# A minibinder against an XRE family regulator

The target is an XRE family transcriptional regulator from Bacillota, possibly a single domain of it. Its site spans helices and loops, with hydrophobic side chains bordered by polar and charged ones.

Target sequence: MAISYKKLFKLMIDKDLKKKDLRTLTGVSYSTLLKMENGEYVSLDVLDRICRSLHCQLSDIAEVLPDVCPDNRTGSEAK

Starting binder, 67 residues: SPPSKAQLYALRILITPIFLHQVQNPGEDGGGPDEDGGPPSYEELKAIHDRLMKQLDEQIAEAEANS

The predicted pose of the binder on its target:
Amino acid sequence: MAISYKKLFKLMIDKDLKKKDLRTLTGVSYSTLLKMENGEYVSLDVLDRICRSLHCQLSDIAEVLPDVCPDNRTGSEAK
Amino acid sequence: SPPSKAQLYALRILITPIFLHQVQNPGEDGGGPDEDGGPPSYEELKAIHDRLMKQLDEQIAEAEANS
Repeated sequence: MAISYKKLFKLMIDKDLKKKDLRTLTGVSYSTLLKMENGEYVSLDVLDRICRSLHCQLSDIAEVLPDVCPDNRTGSEAK
Repeated sequence: SPPSKAQLYALRILITPIFLHQVQNPGEDGGGPDEDGGPPSYEELKAIHDRLMKQLDEQIAEAEANS
């Protein structure tokens, strides 16, 4: 199963939060935010910090997607 | 729209492999600030995993009660 963090970035727009604001609130690095924008896995610590700082639940920032996509633009077809 | 039960179950299943991968590859999935001594300790990660699991179980129970 794959994970998407699109919901987090929509939530930031709705709250008028920039990446600098999120970093100040959560302590999450800019490189980690870039990974999340690209749909890459991040540590549970990151997810926990964001949820606690924004007073939201994991389901508010992350969404589980179908595991395999016949699109070959990604290289992560296995596992 | 609110998360479905299926989404809550899927998140509950997914956070365990994420946790195990971090235990096996400390620092590889970097995500926190530079911390003294590097990435979160095993104890911290386990506490986070347990907390997220409990929260998801509570959301699932509420979703089942409201279905």

Every structure and outcome here is predicted, and none rests on a binding measurement.

The binder's first helix lies across target I3, Y41, L44, L58 and V64. Its second helix reaches target D48, Q57 and S59, and a long loop joins the two. Each variant is made from, and compared with, the incumbent: the best design so far. Replacements are always in the binder, and target residues are labelled as such.

## The two helices

L11Y/F19I/Q59N ranks far worse than the start. Y11 keeps the leucine's contacts with target L58, S59 and V64, reaches target E63 and hydrogen-bonds to the backbone of target A62. I19 still meets target L44, but the shorter N59 loses the hydrogen bonds to target Q57 and S59. Either that loss or the tyrosine could be costly.

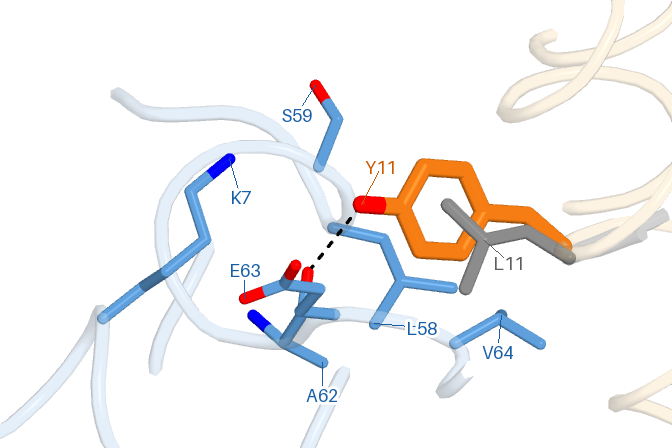
L11Y beside target L58, S59, A62 and V64, with the old side chain gray, the new one orange and target residues blue. Throughout, dashed lines are the polar contacts of just the one model drawn; the text follows the consensus of the predictions, so the two can differ.

L52F/Q55E comes out about level in the prediction. L52 only grazes target L44, whereas the ring lies against target L44, L47, D48, C51 and L58. Position 55 has no steady partner either way. Binder L11 loses target L58, which may offset the added packing.

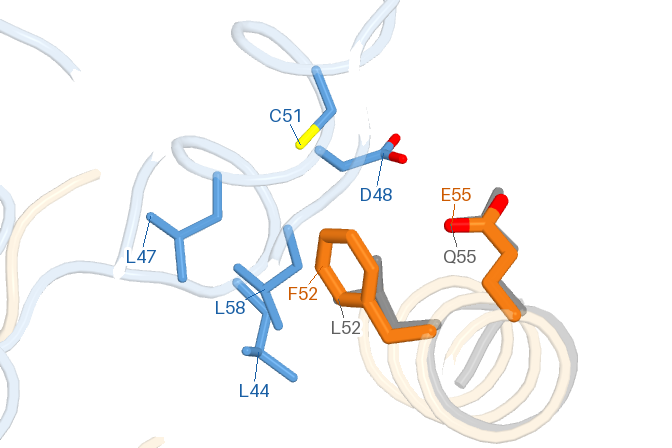
L52F/Q55E with target L44, L47, D48, C51 and L58.

Q7N/Q55E leaves the ranking much as it is. The shorter amide keeps the hydrogen bond to the backbone of target V64 and adds one to that of target A62, while E55 stays unengaged. Either amide seems to suit this stretch of backbone.

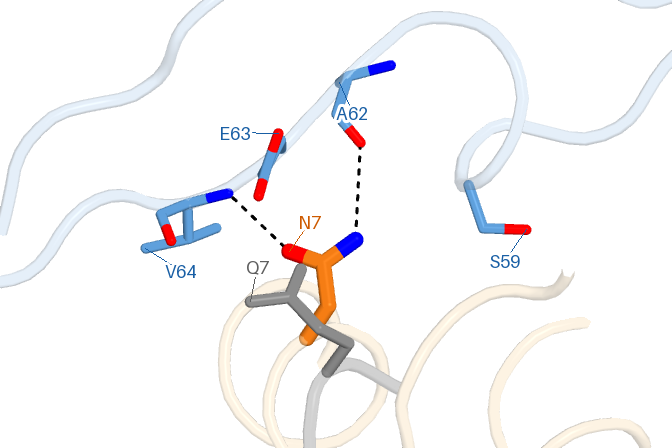
Q7N near target A62, E63 and V64.

L11N/I13F comes out behind in the prediction. N11 hydrogen-bonds to target S59 but gives up target L58 and V64, and F13 loses a faint contact with target M1. The new polar bonds appear to be poor compensation for hydrophobic packing.

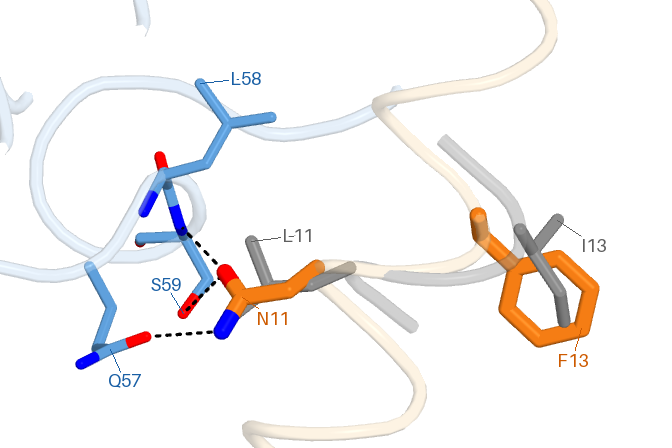
L11N/I13F near target Q57, L58 and S59, with the old binder laid onto the new pose.

L11E/I13Y/I48V also ranks worse. E11 loses target V64 and brings a charge beside target L58, where shedding water is probably costly. Y13 finds no steady partner, and the smaller V48 no longer reaches target D45.

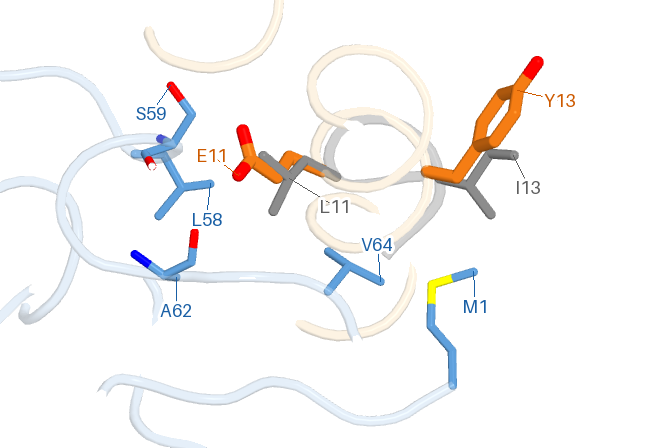
L11E/I13Y with target M1, L58, S59 and V64.

With L8A/L11Y, the design falls far behind in the prediction. A8 gives up only a marginal contact with target S59, and Y11 again bonds to the backbone of target A62. Binder Q59 loses its bond to target S59. Tyrosine is now common to two large setbacks, despite touching more of the target than leucine does.

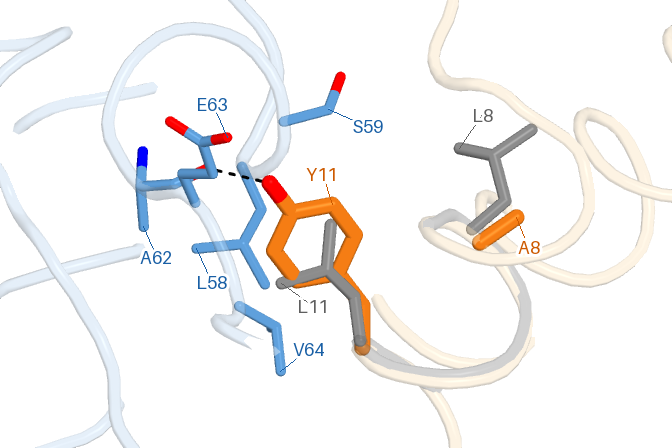
L8A/L11Y beside target L58, S59, A62 and V64.

Q7N/L14I/Q55E ranks about the same as the incumbent. N7 again bonds to the target backbone, and E55 remains free. I14 adds target M1 and V64 to the leucine's contact with target I3, suggesting that this patch accepts either aliphatic shape.

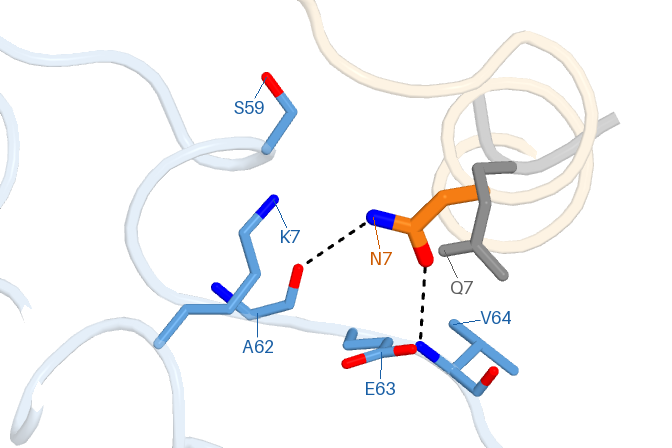
Q7N with target K7, A62, E63 and V64.

R51K/L52G ranks worse. Lysine preserves both the salt bridge to target D48 and the proximity to the like charge of target R52. Glycine removes a light contact with target L44 and may destabilize the second helix, a cost the contacts alone would not show.

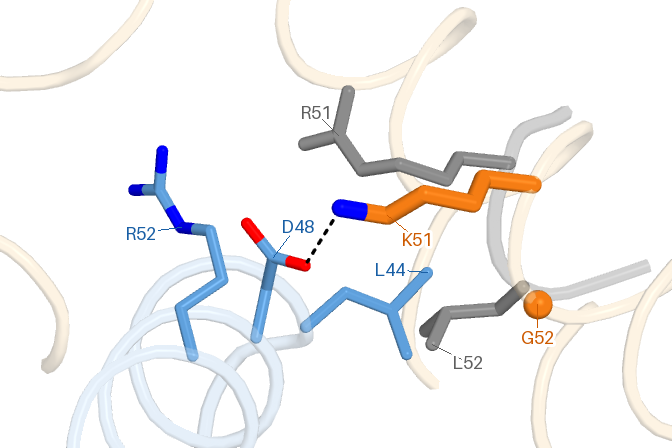
R51K/L52G facing target L44, D48 and R52.

The prediction puts L11D/I48K far behind. D11 hydrogen-bonds to target S59 but loses target V64, while K48 trades contact with target L44 for salt bridges to target D45 and D48. The pose shifts, and binder Q7 and A10 lose interactions with target V64. Charge pairing apparently cannot make up for the two hydrophobic side chains.

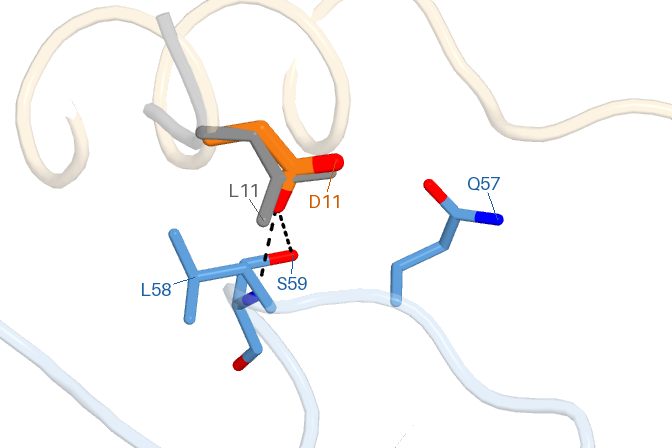
L11D near target Q57, L58 and S59, with the old binder superposed on the new pose.

L8G/L11F/D29L holds roughly level. G8 has no steady contact, and L29 settles against target Y41, V42 and S43, where aspartate only skims the surface. F11 touches the same residues as tyrosine without the backbone hydrogen bond. This hints that tyrosine's hydroxyl is the difficulty, although L29 could be masking a cost of the ring.

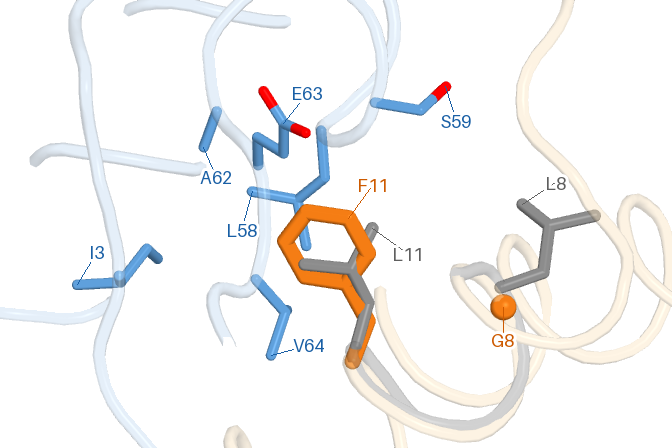
L8G/L11F with target L58, S59, A62, E63 and V64.

L11R/L56Q ranks far worse. R11 abandons target L58 and V64 and lies by target Q57 and S59, while Q56 exchanges a slight touch on target L58 for a bond to target Q57. Binder Q7 and A10 again lose their hold on target V64, consistent with a charge at position 11 unsettling this end of the helix.

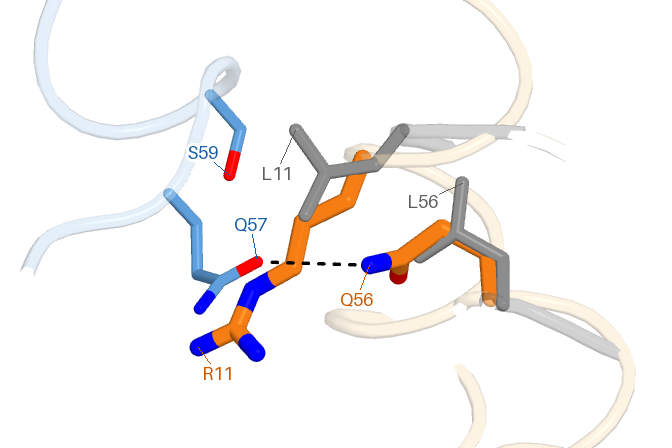
L11R/L56Q near target Q57 and S59, with the old binder overlaid on the new pose.

## The connecting loop and the first helix

E28N/G30D makes no clear difference to the ranking. D30 retains the backbone hydrogen bond to target T32 and adds a salt bridge to target K35, which position 28 no longer brushes. A charge pair on a flexible loop may be worth little in competition with water.

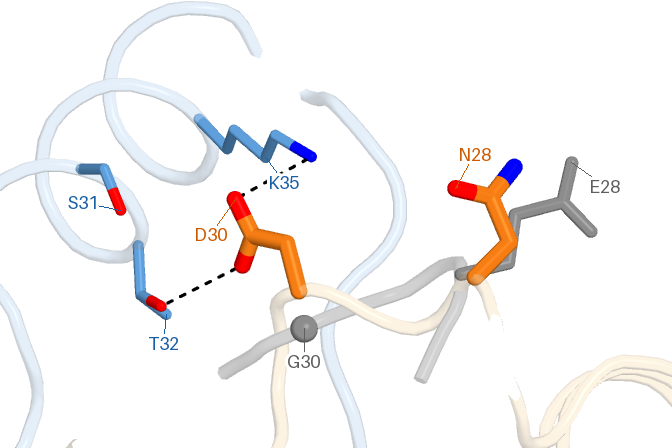
E28N/G30D beside target S31, T32 and K35.

A10G/I18Y comes out about even in the prediction. Y18 extends beyond target Y41 and L44 to target I3, V42 and L47, and hydrogen-bonds to target Y5. G10 loses most of alanine's contact with target M1 and V64. A gain and a loss may cancel, but neither is isolated.

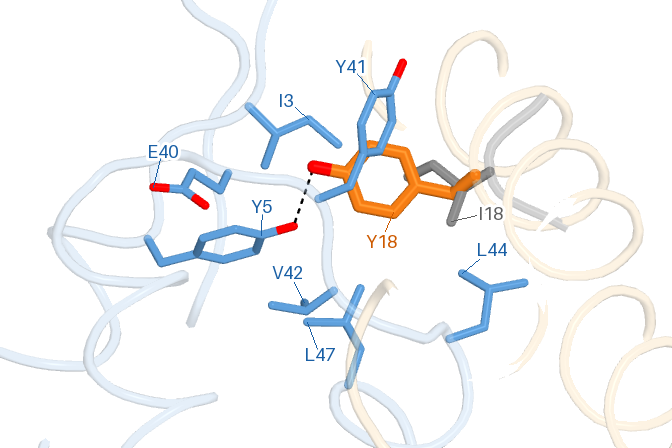
I18Y among target I3, Y5, Y41, V42, L44 and L47.

L11I/G32R/Q59H also ranks alongside the incumbent. I11 keeps target L58 and S59, though not V64, and R32 turns a faint contact with target D45 into a salt bridge. H59 keeps the bond to target Q57 but loses that to target S59. As with phenylalanine, a sizeable nonpolar residue at position 11 seems tolerable.

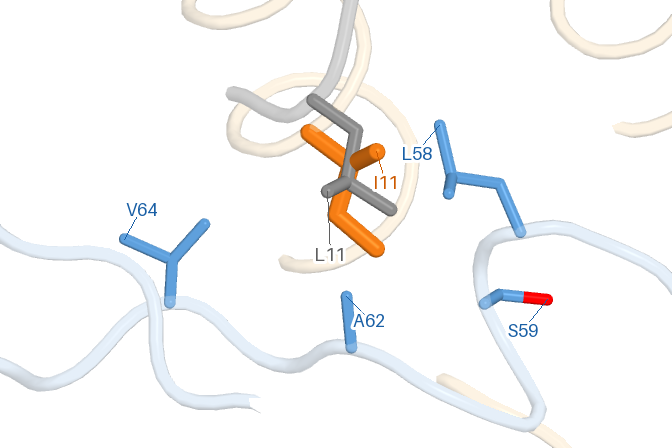
L11I with target L58, S59, A62 and V64.

For G31R/E35Q, the ranking is essentially unchanged. Neither original residue has a steady partner. R31 pairs with target D45 but approaches the positive target R49, which Q35 just grazes, so attraction and repulsion may balance.

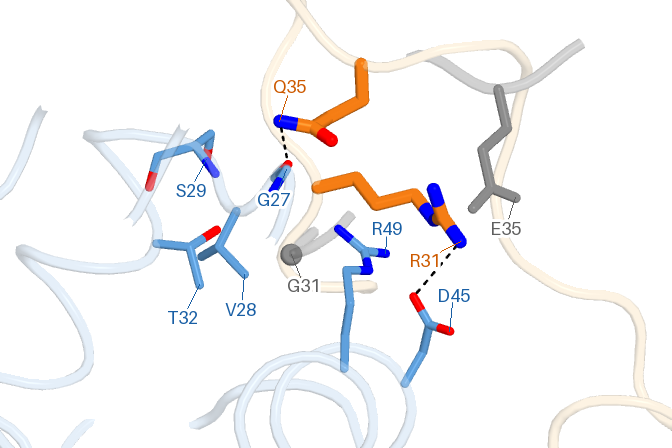
G31R/E35Q near target T32, D45 and R49, with the old binder laid onto the new pose.

Q7N/I13M/D29L comes out ahead in the prediction and replaces the start as incumbent, carrying all three replacements forward. N7 keeps the bond to the backbone of target V64 and meets target E63, while M13, like isoleucine, only brushes target M1. L29 covers target Y41, V42 and S43, plausibly a better match for leucine than for aspartate. However, both Q7N and D29L also appear in level variants, so the credit belongs to the combination.

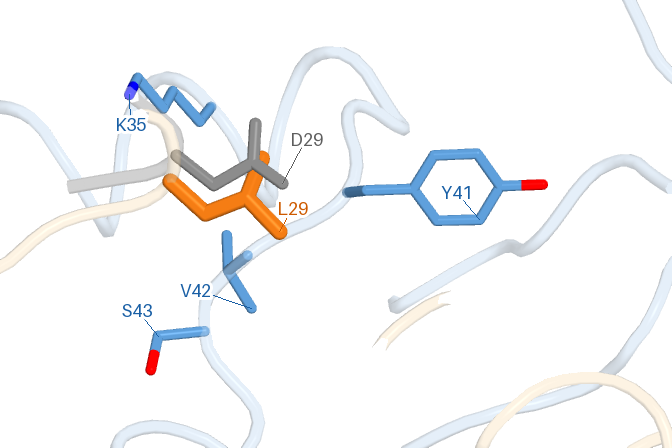
D29L beside target K35, Y41, V42 and S43.

## The hydrophobic faces of the helices

L11A/L14Y ranks far worse than the new incumbent. L11 rests against target L58, S59, A62 and V64, a patch that alanine can scarcely reach. Y14 keeps target I3 and Y41 and exchanges target M1 for V64. The space left at position 11 is a likely cause, though the tyrosine may contribute.

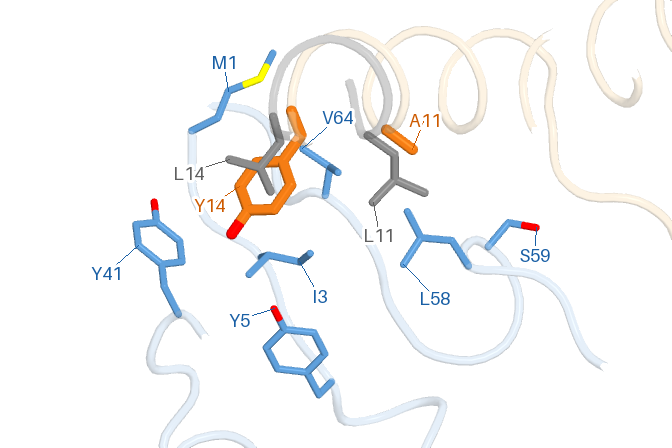
L11A/L14Y with target M1, I3, Y41, L58 and V64.

P17F/L52F ranks better, and both replacements pass into the incumbent. F17 meets target Y41, where proline has no steady contact, and removing a proline may also regularize the helix. F52 replaces a glancing contact with packing against target L47, D48, C51 and L58. Since L52F/Q55E ranks level on the starting design, the gain may depend on F17 or on the changed background.

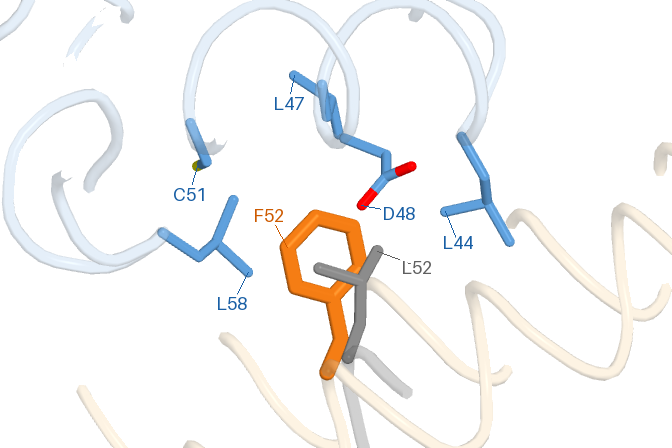
L52F against target L44, L47, D48, C51 and L58.

I15V/L45Y comes out behind in the prediction. The shorter V15 keeps target L44 but loses target L58, while Y45, like the leucine before it, makes only marginal contact. Binder Q22 also loses a hydrogen bond to target S43. Bulk at the rim apparently fails to compensate for thinner central packing.

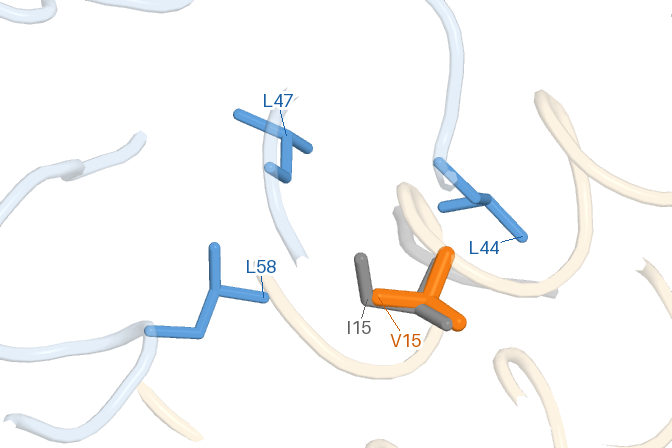
I15V near target L44, L47 and L58.

## The interface as a whole

The best design carries Q7N/I13M/P17F/D29L/L52F. It ranks far better than the start, and its interface is predicted with confidence.

Final sequence: SPPSKANLYALRMLITFIFLHQVQNPGELGGGPDEDGGPPSYEELKAIHDRFMKQLDEQIAEAEANS

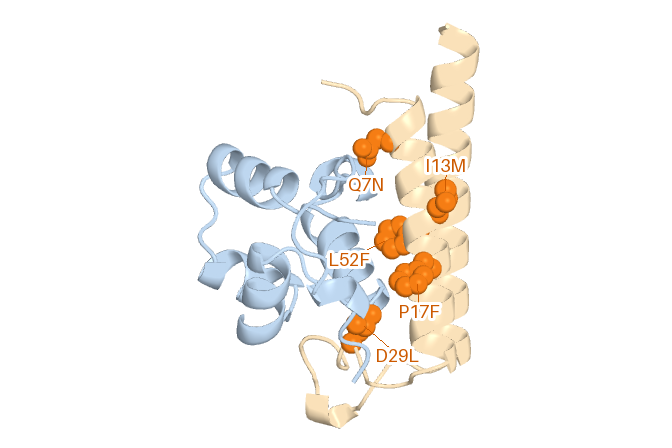
The final complex, with the target pale blue, the binder pale orange and side chains that differ from the start as orange spheres.

The predictions favor a continuous hydrophobic face on the first helix. Binder L11 sits by target A62 and V64, L14 covers target M1, I3 and Y41, and I15, I18 and F19 gather around target L44. Position 11 has the most evidence: designs hold their rank with leucine, isoleucine or phenylalanine, whereas every variant with a charged residue, asparagine, tyrosine or alanine there ranks worse, always alongside other replacements.

Around that face, the favored combination places F17 and L29 against target Y41, and F52 against target L47, C51 and L58, while keeping I48 on target L44. Polar residues line the edges: an amide at position 7 for the backbone of target V64, Q22 for target S43, R51 for target D48, and Q59 for target Q57 and S59.

Variants that add salt bridges from the loop show no predicted gain. The predictions argue against shrinking the central hydrophobic side chains, placing glycine at position 52, or trading nonpolar packing for extra hydrogen bonds and charge pairs.